The target is Mlr4654, a protein from Hyphomicrobiales bacteria. Its site is an exposed β-strand with neighbouring strands and loops, which a 94-residue minibinder meets with a strand, loops and a helix of its own. All structures and binding outcomes here are computer predictions based on a model's assessment of the interface, not measurements.

Target sequence: MLRLALATLLLATPAHAAEMAFFVKNLRSQAVAVELFSRNRETVWPGGDSVFLIQPGSQKSVPISCNPGESICYGAWVNGNDQINAGVGPDNDQPCDNCCFICVEKTTETIDLVP

Starting binder: NRAAALAFISSHGALSIARDPQGDGVRPVYVMPRNPTRATYEAHLAFLERYLRFLERSLAEGDLAGLFASREDLEDEIRQTREDIAYVRRKLAQ

Folding the sequences together gives this model.
């Protein structure tokens, strides 16, 4: 049992996390909450029932550590009013054609949050 | 002092370490609970005020701390930080 468990762990090659960023431009007059969702596993960023908060008119780099090749989608909503939203929505349940990106080491993707 | 600047920035939320599209630096991004309380906004204001003092000192000393590609980028961050403070103060006044 222990020898089989160890052999199983040795056959699972260690995943190398990649570092990538999303450059988020909040072009609205309200603060916007952002959450990123993996489509390949149940990971969300930032996690812990928290959000990235982007102030009105702000531009921020949102760094994540992700598995190379995984699909990452953004959801965004006006802080305090999640009925005004964008991307895949606050619950990751809305269709969106251009809201998902591939995790690639040292890549920066741009998200424009327009009124 | 880059190490001190990064330690200060990381003490209050997610630190943006990824490069912008030009590859030039680090800009902090804030992590907030989904349902922030008054105490959450008060802590955020305290961080923003300390961060603004750090930025203003950096500008006065001509020290980009390895975080900003130019004086103009540092001045833009100061302006943005002042706007962020004003926003949080308005939320606290409600």
């Amino acid at each position: 049992m222990l020898r089989l468990a160890l052999a199983t762990l040795l056959l699972a090659t260690p995943a190398h996390a990649a570092e990538m960023a999303f450059f988020v431009k909040n072009l609205r007059s309200q603060a916007v909450a952002v959450e990123l969702f993996s489509r390949n596993r149940e990971t969300v960023w930032p996690g812990g029932d928290s959000v990235f908060l982007i102030q009105p008119g702000s531009q921020k780099s949102v760094p994540i550590s992700c598995n190379p090749g995984e699909s990452i989608c953004y959801g965004a909503w006006v802080n305090g009013n999640d009925q005004i939203n964008a991307g895949v929505g606050p619950d990751n349940d809305q269709p969106c054609d251009n809201c998902c990106f591939i995790c690639v080491e040292k890549t920066t993707e741009t998200i424009d949050l327009v009124p | 002092n880059r190490a001190a600047a990064l330690a200060f920035i990381s003490s209050h939320g997610a630190l943006s370490i990824a490069r912008d599209p030009q590859g030039d630096g680090v800009r902090p991004v804030y992590v907030m609970p989904r349902n922030p309380t008054r105490a959450t906004y008060e802590a955020h204001l305290a961080f923003l005020e300390r961060y603004l003092r750090f930025l203003e000192r950096s500008l006065a000393e001509g020290d980009l701390a390895g975080l900003f590609a130019s004086r103009e980028d540092l001045e833009d961050e100061i302006r943005q930080t002042r706007e962020d403070i004003a926003y949080v103060r308005r939320k606290l006044a409600q």

At the start, binder Tyr30, Met32 and Arg34 form backbone hydrogen bonds with target Leu53, Val51 and Asp49, respectively. Salt bridges join binder Arg34 to target Glu35 and Asp49, and binder Glu77 to target Lys60. Each candidate mutates the reference, meaning the best binder so far, and is compared with it.

Mutating valine 29 to glutamate, arginine 34 to histidine, glutamate 77 to tyrosine and tyrosine 87 to tryptophan is predicted to be severely damaging. The binder can no longer be placed reliably. The set removes salt-bridging side chains and puts a charge where valine meets target Phe52 and Val62, but no single mutation can be blamed.

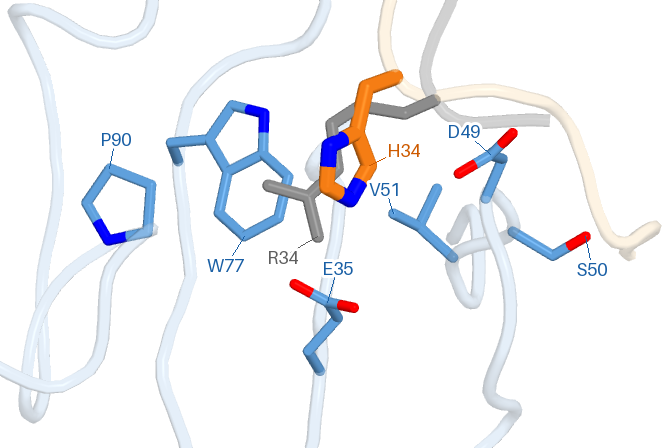
Arginine 34 to histidine, with the old side chain gray, the new one orange, and target residues including Glu35, Asp49 and Trp77 blue. The close-ups each come from a single predicted structure, whose polar contacts are dashed; the description keeps to bonds found in a majority of the models.

Together, serine 16 to histidine, glutamine 22 to asparagine, methionine 32 to isoleucine and threonine 40 to serine are predicted to boost binding. Binder Asn22 gains a hydrogen bond to target Thr108, Ile32 preserves methionine's contacts, and binder Arg34 now also reaches target Pro90 and Asp91. Position 16 gives up its packing against target Pro63, and position 40 stays off the interface. The credit cannot be divided, and all four enter the reference.

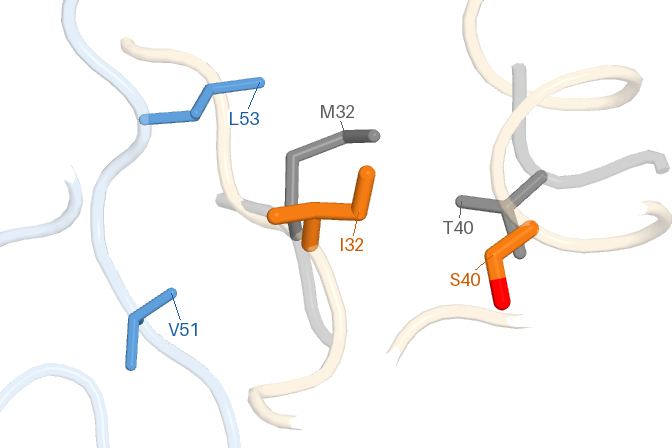
Methionine 32 to isoleucine and threonine 40 to serine, with target Val51 and Leu53.

Glutamine 80 to tyrosine is expected to hurt. Where this helical glutamine only grazes the target, the ring lies against target Gln55, Gly57 and Ser58 and bonds to the Gly57 backbone. Hydrogen bonds to target Ser61 and Asn79 disappear elsewhere, so accommodating the ring may cost more than it gains.

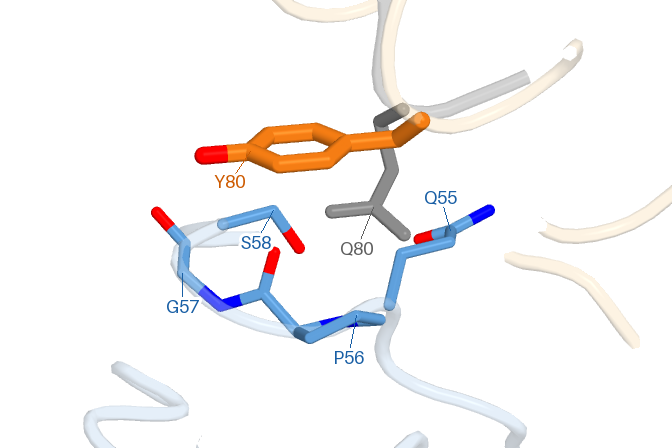
Glutamine 80 to tyrosine near target Gln55, Gly57 and Ser58, with the old binder overlaid on the new pose.

Valine 29 to phenylalanine is predicted to diminish binding sharply. Sitting just before the binder strand, the residue keeps target Phe52 but trades Val62 for Pro63, and contacts with target Ser61 and Pro90 are lost. This spot probably suits a compact nonpolar group better than a ring.

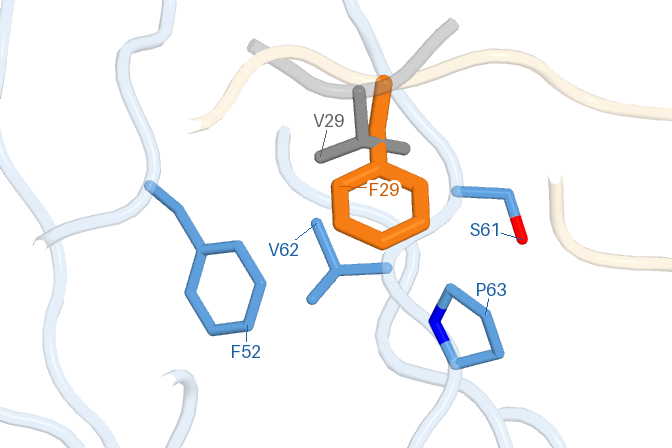
Valine 29 to phenylalanine, with target Phe52, Val62 and Pro63.

A candidate combining arginine 19 to tyrosine, proline 33 to methionine, arginine 34 to leucine and aspartate 84 to threonine is expected to hurt badly. No dependable bound arrangement emerges. Leucine cannot reproduce arginine's salt bridges to target Glu35 and Asp91, which is one plausible cause among several.

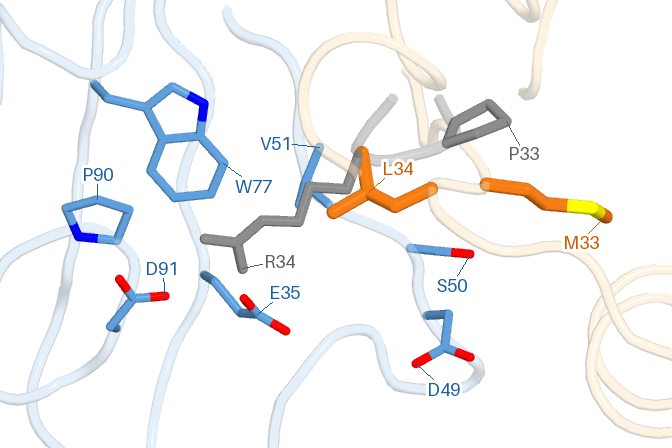
Arginine 34 to leucine and proline 33 to methionine, with target Glu35, Asp49, Trp77 and Asp91.

Histidine 44 to aspartate is predicted to be highly advantageous and is carried forward. The histidine, in the second helix, brushes target Leu53 and Gln55, whereas aspartate has no lasting target contact. Elsewhere, binder His16 gains a hydrogen bond to the backbone of target Pro63, and binder Pro21 settles against target Glu19 and Met20. The binder may seat differently, but local contacts do not explain the gain.

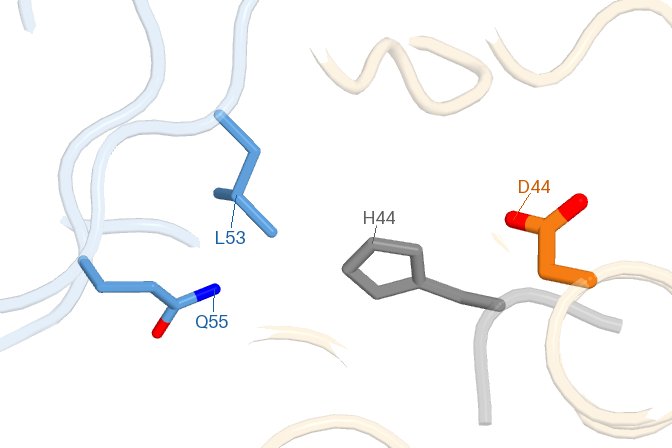
Histidine 44 to aspartate, with target Leu53 and Gln55.

Changing isoleucine 32 to asparagine is predicted to be very damaging. The strand's backbone bond to target Val51 survives, as does contact with Leu53, but packing against Val51 goes, along with hydrogen bonds elsewhere to target Lys60 and Asn79. A polar amide is probably a poor cover for this hydrophobic patch.

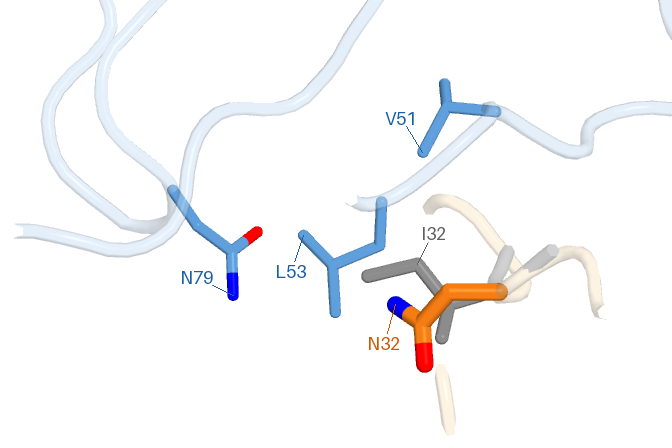
Isoleucine 32 to asparagine, with target Val51, Leu53 and Asn79.

The combination of proline 21 to aspartate, asparagine 22 to leucine, glutamate 77 to aspartate and aspartate 84 to asparagine is predicted to be tolerated, leaving the reference unchanged. The binder loop loses its bond to target Thr108 and most of its packing around Glu19, while the conservative helix mutations retain their links to target Lys60 and Gln55. New contacts with target Ser61 and Ile64 may compensate.

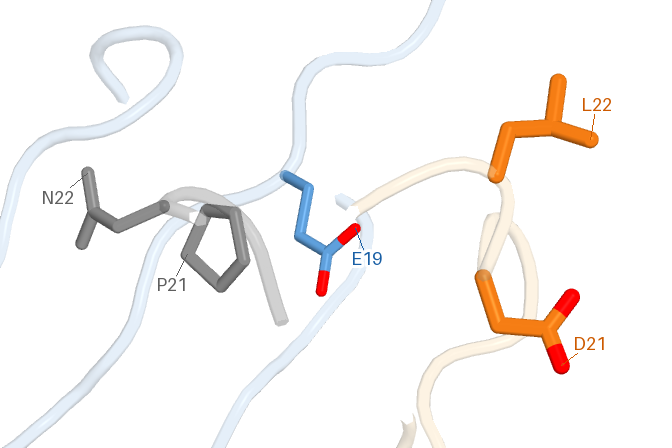
Proline 21 to aspartate and asparagine 22 to leucine near target Glu19, with the old binder overlaid on the new pose.

Mutating histidine 16 to asparagine, proline 21 to tyrosine, tyrosine 30 to tryptophan and arginine 34 to isoleucine is predicted to diminish binding greatly. Backbone pairing persists at positions 30 and 34, but isoleucine lacks arginine's contacts with target Glu35, Trp77, Pro90 and Asp91. That loss is a likely contributor, though it is not isolated.

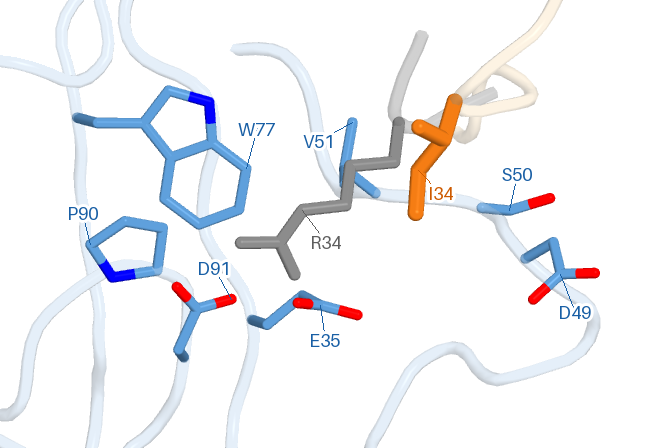
Arginine 34 to isoleucine, with target Glu35, Trp77, Pro90 and Asp91.

Tyrosine 30 to isoleucine is expected to hurt severely. Tyrosine both pairs with and rests against target Leu53, and without it the model finds no convincing complex. Isoleucine generally suits strands, so the ring's shape or reach may be what is missing.

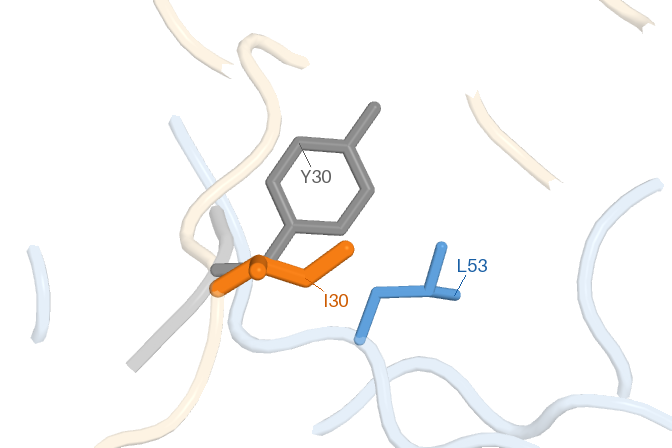
Tyrosine 30 to isoleucine, with target Leu53.

With proline 28 to glutamate, predicted binding is essentially unchanged, and the reference stands. Either loop residue bonds to target Lys60 through its own backbone, which may explain why the side chain matters little.

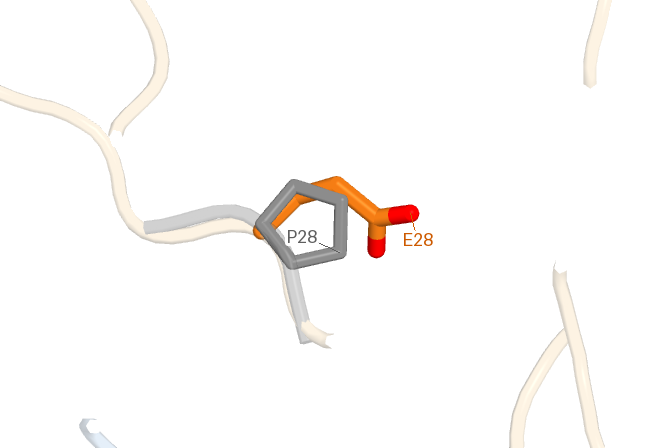
Proline 28 to glutamate, with no target residue close enough to draw.

Aspartate 84 to arginine is predicted to be strongly damaging. This helix position exchanges a hydrogen bond to target Gln55 for packing against Leu53, and binder Pro21 loses its hold on target Glu19, Met20 and Ala21. The longer, oppositely charged side chain may shift the whole binder.

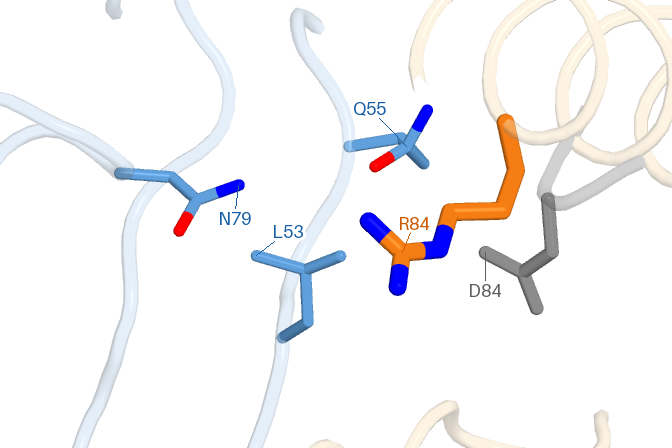
Aspartate 84 to arginine, with target Leu53, Gln55 and Asn79.

Aspartate 84 to asparagine is predicted to be tolerated, without displacing the reference. The hydrogen bond to target Gln55 remains, suggesting that size and hydrogen bonding matter more here than negative charge.

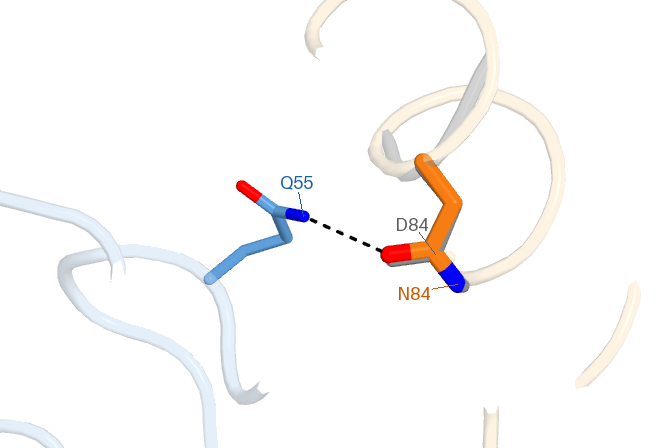
Aspartate 84 to asparagine, with target Gln55.

Alanine 65 to glutamine is expected neither to help nor to hurt, and is not kept. This loop position makes no persistent target contact with either side chain.

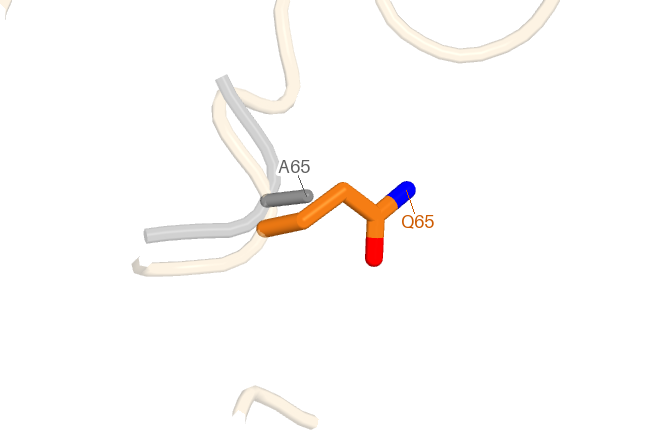
Alanine 65 to glutamine, with no target residue close enough to draw.

Proline 33 to tyrosine is predicted to diminish binding drastically. The strand proline only skims target Asp49, Ser50 and Val51, yet the mutant has no reliable docked position. A bulky ring may crowd the paired strands, or proline may be needed to shape the backbone before binder Arg34.

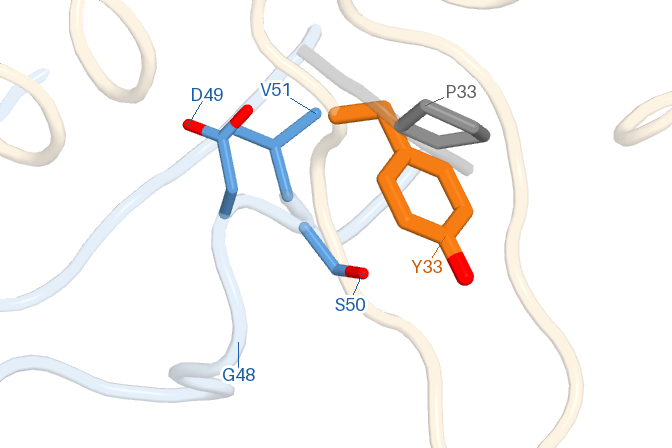
Proline 33 to tyrosine, overlaid on the earlier pose beside target Gly48, Asp49, Ser50 and Val51.

Taken together, valine 31 to tyrosine, isoleucine 32 to valine, tyrosine 41 to asparagine and glutamate 77 to tyrosine are predicted to be damaging. Both strand positions lose packing against target Val51, and position 32 also loses target Leu53. Position 41 drops its bond to target Asn79, and position 77 its salt bridge to target Lys60, although binder Asp84 picks up that lysine. The individual effects cannot be separated.

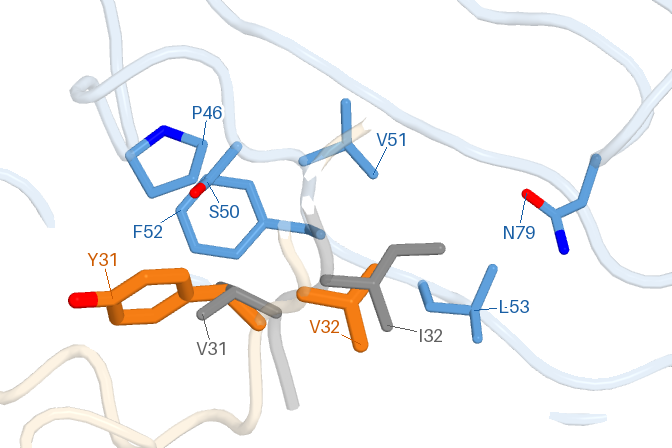
Valine 31 to tyrosine and isoleucine 32 to valine, with target Pro46, Val51, Phe52 and Leu53.

The best design overall carries serine 16 to histidine, glutamine 22 to asparagine, methionine 32 to isoleucine, threonine 40 to serine and histidine 44 to aspartate. Its interface is modelled with confidence, and it is predicted to bind far better than the start.

Final binder: NRAAALAFISSHGALHIARDPNGDGVRPVYVIPRNPTRASYEADLAFLERYLRFLERSLAEGDLAGLFASREDLEDEIRQTREDIAYVRRKLAQ

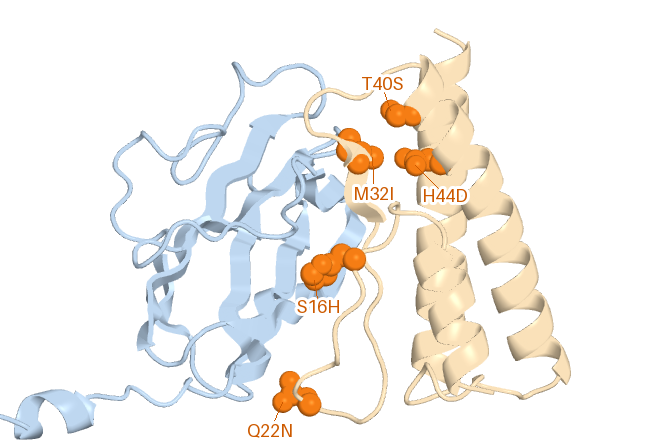
The final complex, with the target pale blue, the binder pale orange and side chains that differ from the start as orange spheres.

The predictions favor a binder that pairs its backbone with target Asp49, Val51 and Leu53 and covers the nearby hydrophobic surface closely. On the binder, that means compact valine at 29, tyrosine at 30, a nonpolar residue such as isoleucine at 32, and proline at 33. Binder Val31 also packs here, and Arg34 appears to anchor one end through target Glu35, Trp77 and Asp91. Every candidate lacking that arginine fares far worse, although each carries other mutations too.

Around this core, the predictions favor a short hydrogen-bonding residue at binder position 84 for target Gln55, aspartate over histidine at 44 and, less certainly, an acid at 77 for target Lys60. Binder positions 28 and 65 accept the substitutions tried, as do 21 and 22 within a combined set. The changes to avoid are aromatic bulk at 29, 33 or 80, isoleucine at 30, a polar amide at 32 and arginine at 84.